User: The target is a 4-fold beta flower domain-containing protein from unclassified Chloroflexota.

Target sequence: MSLHPIYSTRGEHVAFFAKGYLFSRNGEWIGFVDAQTAQLFAMNGEHVGYLSRDGRLLRKRSMDDRVPRRAPPPLPPRPDLPSNVPLPPMYSELGFETVDIMDEMPELLPTADSDDLRPDMD

Starting minibinder: DMDMYMFKVNKDDDDDDYLYGFLITFKPDDNYFVAMNASISKNGKLTGTIMKSEYTKTISKDDQKILRRIFKEFYEKYKKEQ

The predicted pose of the binder on its target:
Amino acid sequence: MSLHPIYSTRGEHVAFFAKGYLFSRNGEWIGFVDAQTAQLFAMNGEHVGYLSRDGRLLRKRSMDDRVPRRAPPPLPPRPDLPSNVPLPPMYSELGFETVDIMDEMPELLPTADSDDLRPDMD
Amino acid sequence: DMDMYMFKVNKDDDDDDYLYGFLITFKPDDNYFVAMNASISKNGKLTGTIMKSEYTKTISKDDQKILRRIFKEFYEKYKKEQ
């Protein structure tokens, strides 16, 4: 499974993407995308933003639309991480209304080990 | 080795002129890693940005032909589904 690098607006490599799954730089599952809408969800199924056409993870500051929670897909296999990634592109700056999730609000995409998303198992 | 992911451009994305986006990964070996973000507009215009490492400062002519062919195939599929 080939991983596509995801960069933040500031030019940092912040994630990998493959087949609708979003992974941290360390290969931990952190979210998923619906291809028909580009809607981005955290592992708990909460809608957090969208995959932009230039490959960023973005959201609007205002809550102008509420997207229903989505049932998470099956646990993905742990990916084999590449030893390096390409250089980031030069991104346009965002307008005030738009937030780069991984620059500004990375807590919206926590890993499975986060207390915010950990199931109540104990 | 090449993978591609196609998605419909979200309405919250400020580019109303574009219908589909693509995340493309081309890594034929450990020393050659190229990524591309591409999109198709309402009028069928293809745009894209190529990302490559220092080790792959140039994309070979053969690899460029492969990438262009893939874009063309997806553009033709898009036209056919319209």

All structures and binding changes here are computational predictions, unconfirmed by measurement.

What do p.Phe7Asp, p.Val9Gly and p.Glu54Lys do to the binder in the first round?

Expert: The variant ranks far lower, so the starting design remains the incumbent. Binder Phe7, on the first strand, lies against target Ala35, Ala38 and Leu51, and Val9 against target Arg53. Aspartate probably suits that nonpolar patch poorly, but the variant cannot be placed reliably, and no substitution is isolated.

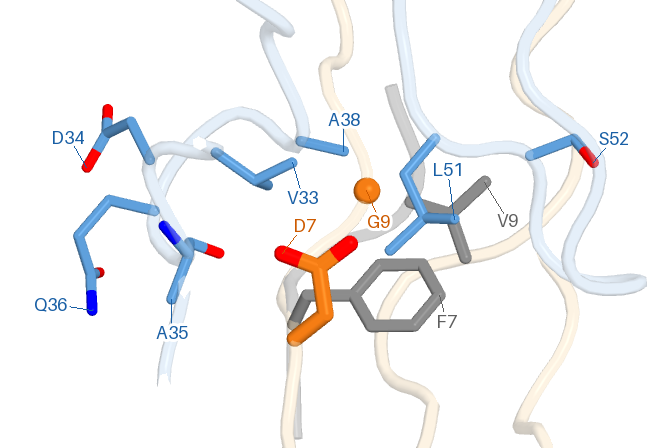
p.Phe7Asp and p.Val9Gly are overlaid on the earlier pose near target Ala35 and Leu51, with old side chains gray, new ones orange and target residues blue. Only one of the repeated predictions is pictured each time, with dashes for its possible hydrogen bonds; the text counts only contacts that most of the models share.

User: What about p.Thr25Ala, p.Lys27Phe and p.Met51Gly?

Expert: Predicted affinity is much lower, with no dependable pose. In the incumbent, Thr25 hydrogen-bonds to target His4, Met51 rests against target Tyr7 and Pro89, and Lys27 grazes the target. Removing a hydroxyl and a long nonpolar side chain plausibly costs both footholds.

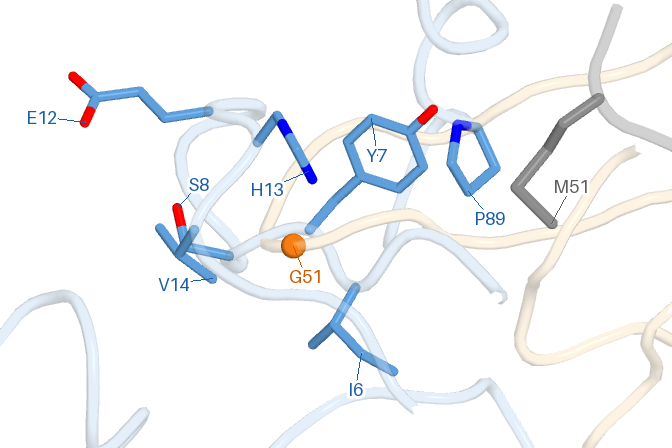
p.Met51Gly is overlaid on the earlier pose beside target Tyr7 and Pro89.

User: How do p.Tyr5Leu and p.Lys27Val fare?

Expert: They are computed to be unfavorable. Binder Tyr5 covers target Phe17, Lys19, Gly20 and Ala35, whereas leucine reaches only Phe17, suggesting that this surface needs a broad ring. Binder position 27 also loses its marginal contact.

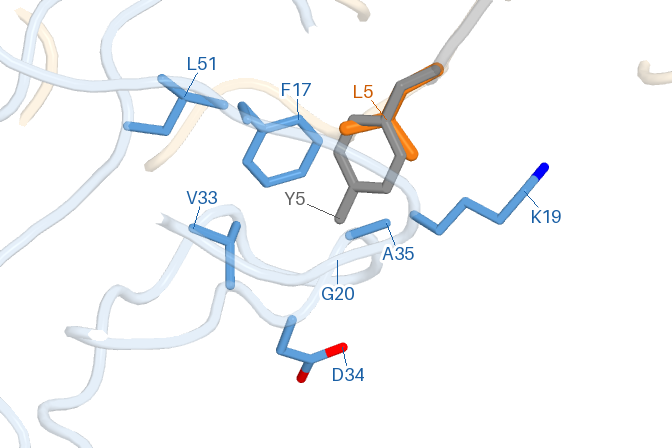
p.Tyr5Leu is shown with target Phe17, Lys19, Gly20 and Ala35.

User: And p.Asn10Ser, p.Ala35Ser and p.Lys52Thr?

Expert: The modelled interface improves, and this becomes the incumbent. Binder loop residue 10 switches its hydrogen bond from the target's Thr37 backbone to Gln39. On the third strand, Ser35 adds a bond to target His4, while Thr52 keeps the backbone pairing with target Leu87. Binder Asn37 and Thr47 gain bonds to target Tyr91 and Arg53, respectively. Small hydroxyl groups may suit this polar network, though the credit is shared.

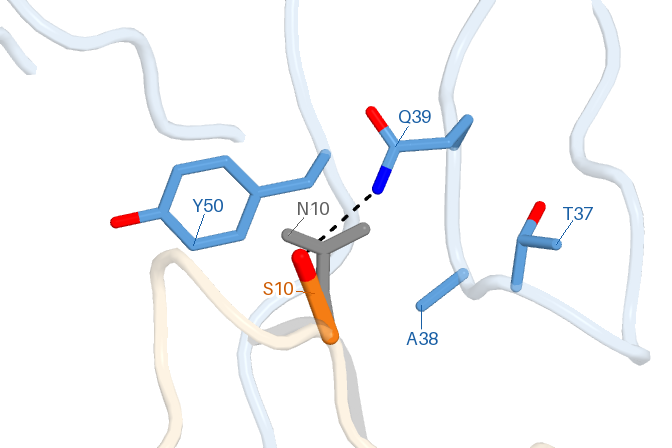
p.Asn10Ser is shown with target Thr37, Gln39 and Tyr50.

User: What follows from p.Ser10Asn and p.Thr52Ile?

Expert: This pair ranks lower. Binder Asn10 returns to target Thr37, and Ile52 preserves the backbone pairing, but the new bonds to target Tyr91 and Arg53 disappear. Binder Ser35 alone apparently cannot sustain that network.

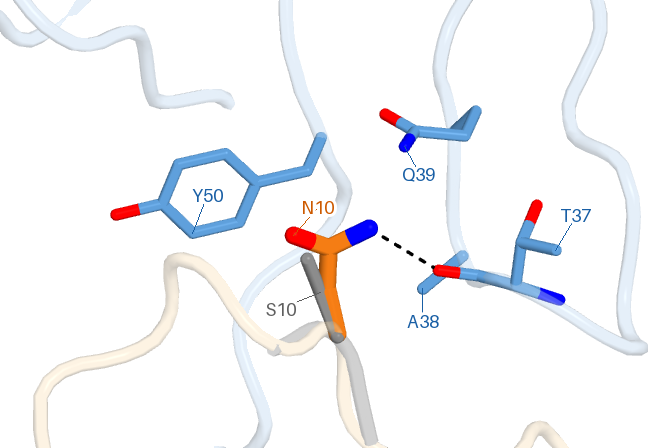
p.Ser10Asn appears beside target Thr37 and Gln39.

User: What happens with p.Phe7Tyr and p.Thr56Leu?

Expert: The modelled interface deteriorates sharply. Binder Tyr7 bonds to the backbone of target Ser52 and Arg53 but leaves Ala38. On the fifth strand, Leu56 gives up threonine's hold on target Pro88 and Pro89. Either substitution could be responsible.

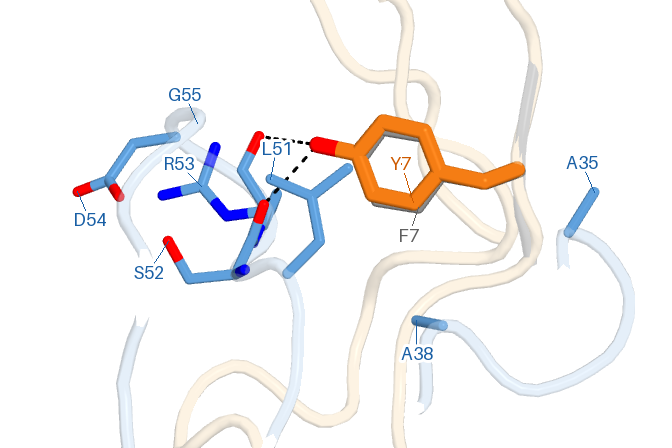
p.Phe7Tyr appears among target Ala38, Ser52 and Arg53.

User: How about p.Phe7Met, p.Ile24Gln and p.Met36Glu?

Expert: These are computed to be strongly unfavorable, leaving the pose uncertain. Binder Ile24 bonds to target His4 through backbone, and Met36 only brushes it. Losing the Phe7 ring from its nonpolar patch is a plausible cause, though the polar replacements may also disturb the binder's strands.

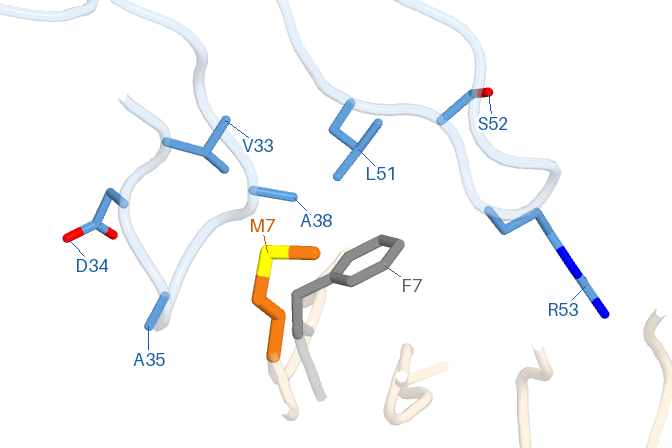
p.Phe7Met is drawn with target Ala35, Ala38 and Leu51.

User: What do p.Asp3Pro, p.Asp13Pro and p.Leu23Tyr do?

Expert: The design ranks far lower and has no trustworthy placement. The incumbent's Asp3 and Asp13 hydrogen-bond to target Ser2 and Arg53, while Leu23 meets target His4, Phe17 and Leu51. Prolines may distort the backbone, and tyrosine may bury an unpaired hydroxyl.

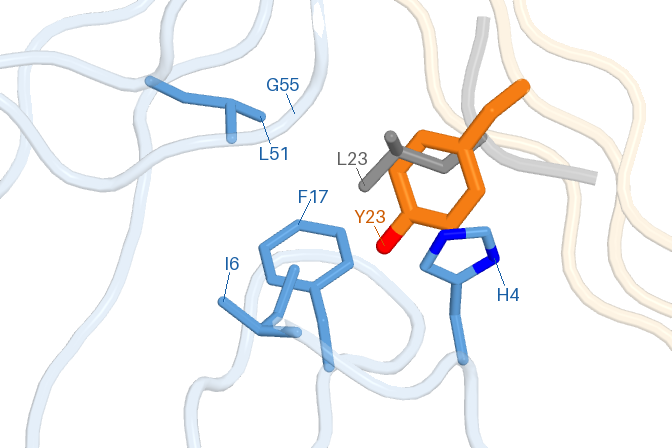
p.Leu23Tyr is overlaid on the earlier pose near target His4, Phe17 and Leu51.

User: And p.Asp3Phe with p.Leu23Phe?

Expert: Predicted affinity is about the same, so the incumbent stays. Binder Phe23 additionally reaches target Ile6 and Gly55, but Phe3 loses the hydrogen bond to target Ser2, and binder Ile24 its bond to target His4. Extra packing may offset the lost bonds.

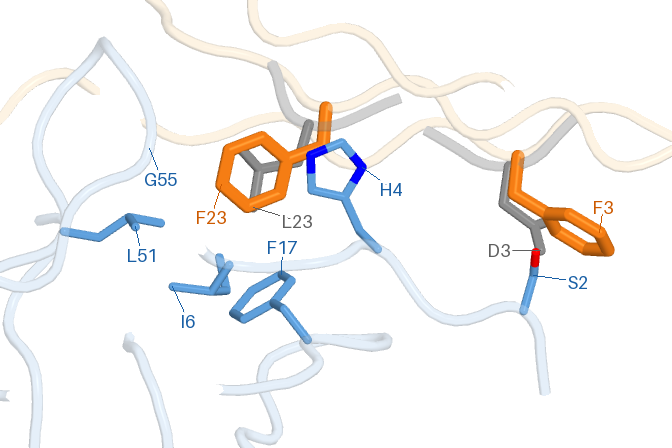
p.Leu23Phe and p.Asp3Phe are shown with target Ser2, Ile6 and Phe17.

User: Where does a round with p.Phe33Tyr, p.Met51Lys and p.Thr52Asp land?

Expert: It ranks lower. Binder Tyr33 adds a bond to the target's Leu3 backbone, but Lys51 loses contact with target Pro88, and Asp52 no longer pairs with target Leu87. Charge at binder position 51 may suit this proline-rich stretch poorly.

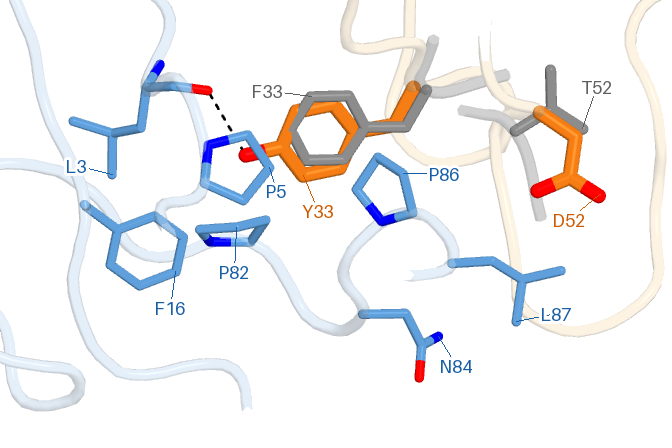
p.Phe33Tyr and p.Thr52Asp appear with target Leu3, Pro86 and Leu87.

User: What about p.Tyr5Phe and p.Met36Ile?

Expert: Predicted affinity is higher, and both are carried into a new incumbent. Binder Phe5 keeps tyrosine's packing partners and adds target Val33, so a ring without the hydroxyl may settle better on this largely nonpolar surface. Binder Met51 also regains contact with target Tyr7. Ile36 still only skims target His4, but its branched side chain could steady the binder's third strand.

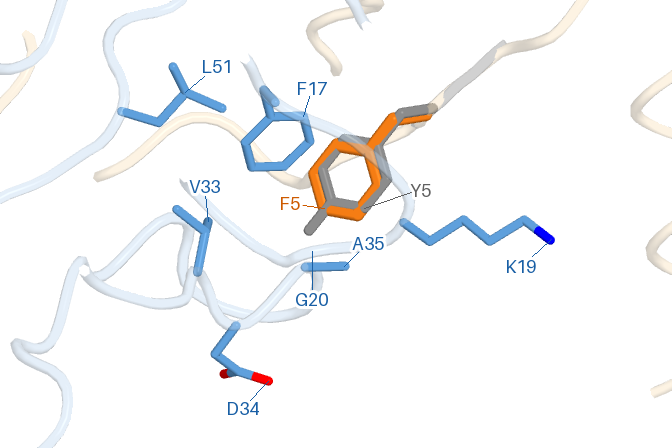
p.Tyr5Phe is drawn with target Phe17, Val33 and Ala35.

User: How do p.Asp12Tyr, p.Phe33Leu and p.Thr56Ser compare?

Expert: They rank about level and are not kept. Binder Tyr12 extends from its loop to target Gln39, Met63 and Asp65, while Leu33 retains only target Pro86. Ser56 still bonds to the target's Pro88 backbone. Gains and losses may cancel.

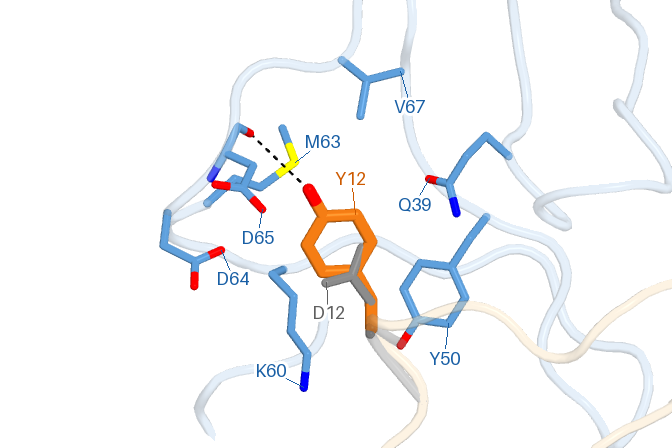
p.Asp12Tyr is shown with target Gln39, Met63 and Asp65.

User: And p.Asp12Tyr and p.Phe33Leu with p.Glu73Lys?

Expert: The combination is computed to be roughly neutral, leaving the incumbent in place. Binder Tyr12 again broadens its contacts but loses a backbone bond to target Tyr50, and Leu33 lets go of target Val85. Position 73, on the binder's helix, makes no lasting contact either way.

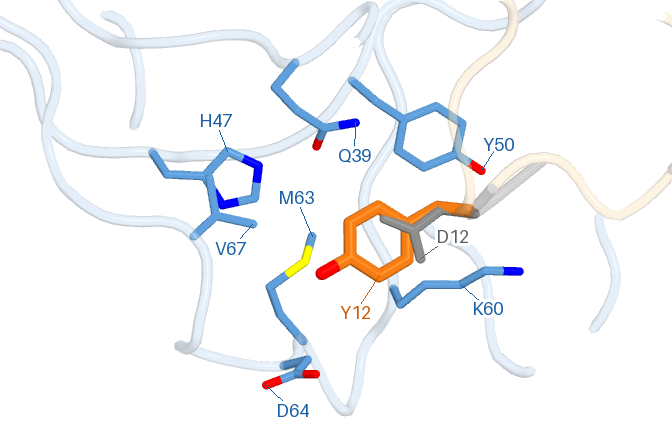
p.Asp12Tyr appears beside target Tyr50, Lys60 and Asp64.

User: What comes of p.Lys8Val, p.Tyr18Glu and p.Thr56Leu?

Expert: Predicted affinity is far lower. Binder Val8 keeps its contacts with target Ala35 and Gln36, and Glu18 still meets target Arg53. Leu56 loses threonine's bonds to the backbone of target Leu87 and Pro88, and binder Asp14 loses its salt bridge to target Lys60. Leu56 is suspect, having accompanied two large drops, but is not tested alone.

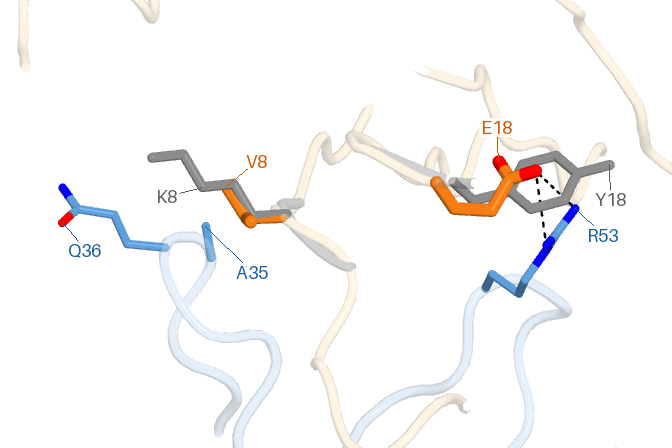
p.Lys8Val and p.Tyr18Glu are drawn with target Ala35, Gln36 and Arg53.

User: How about p.Phe5Trp, p.Phe7Tyr and p.Thr56Val?

Expert: The ranking is essentially unchanged, and the incumbent stays. Both new rings keep their packing partners, and binder Tyr7 adds bonds to the target backbone. Val56 loses threonine's hydrogen bonds, so either the rings compensate or leucine's apparent problem at that position is its size and shape.

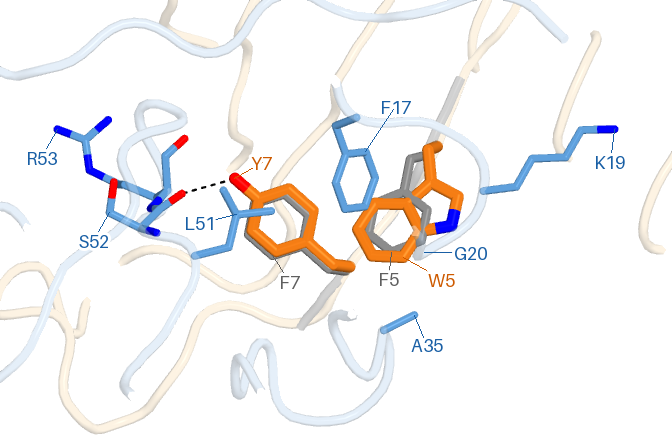
p.Phe7Tyr and p.Phe5Trp appear with target Phe17, Ala35 and Ser52.

User: What do p.Asp12Tyr and p.Tyr55Gly give?

Expert: The modelled interface deteriorates greatly. The pose shifts, and binder residue 12 leaves target Tyr50 and Lys60. Since Tyr12 is tolerated in other rounds, suspicion falls on Gly55. Binder Tyr55 hardly contacts target Leu87, so its role may be to support the binder's own loop.

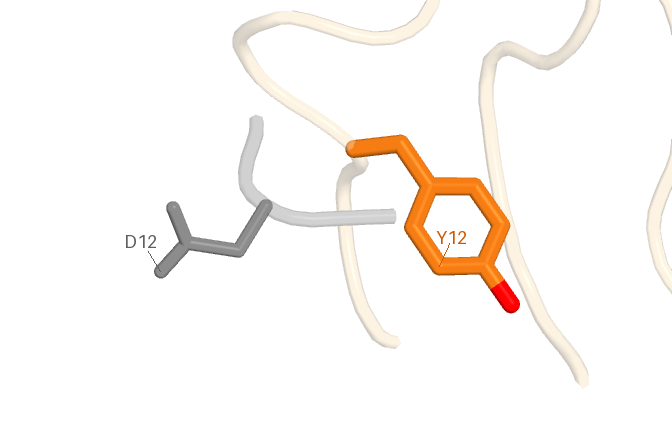
p.Asp12Tyr is shown with the old binder overlaid on the new pose and no target residue close enough to draw.

User: And p.Phe7Tyr, p.Asp15Ala and p.Glu54Arg?

Expert: These are computed to be unfavorable. Binder Ala15 cannot form aspartate's salt bridge with target Arg53, Tyr7 loses target Ala38 while bonding to Ser52, and binder position 54 stays peripheral. The lost charge pair may contribute, as may lost bonds to target His4 and Tyr91.

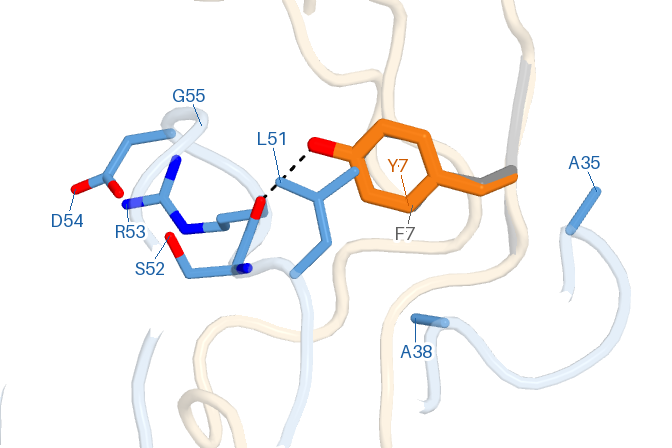
p.Phe7Tyr is drawn beside target Ala38, Ser52 and Arg53.

User: Which design ranks highest overall, and what does this target want?

Expert: The best is the incumbent carrying p.Tyr5Phe, p.Asn10Ser, p.Ala35Ser, p.Met36Ile and p.Lys52Thr. It ranks higher than the start, and its interface is confidently predicted.

Final sequence: DMDMFMFKVSKDDDDDDYLYGFLITFKPDDNYFVSINASISKNGKLTGTIMTSEYTKTISKDDQKILRRIFKEFYEKYKKEQ

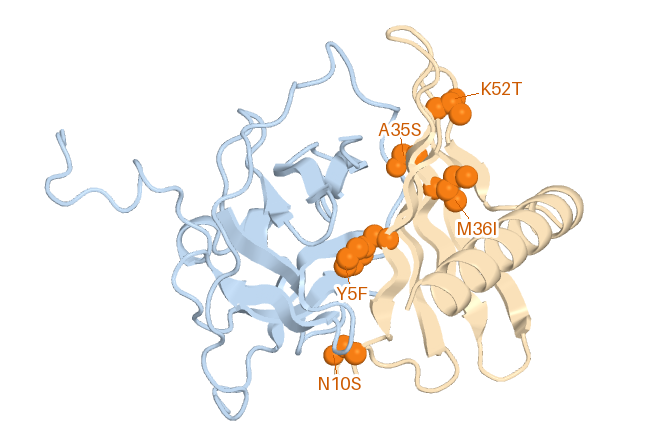
The whole final complex shows the target in pale blue and the binder in pale orange, with side chains that differ from the start as orange spheres.

The predictions favor aromatic rings at binder positions 5 and 7, both phenylalanine in the best design, and a nonpolar residue at 23, together covering the target surface around Phe17, Ala35 and Leu51. Binder Phe33 and Met51 supply nonpolar packing along the target's proline-rich stretch, alongside backbone pairing at 52 and a small side chain such as threonine at 56.

Around this core, they favor hydrogen bonds from binder Thr25, Ser35 and Asn37 to target His4, serine at 10 facing target Gln39, and aspartates at 14 and 15 opposite target Lys60 and Arg53. They argue against giving the binder nonaromatic residues at 5 or 7, leucine at 56, glycine at 51 or 55, lysine at 51, or prolines at 3 and 13. Because every round combines substitutions, each single-position preference remains an inference.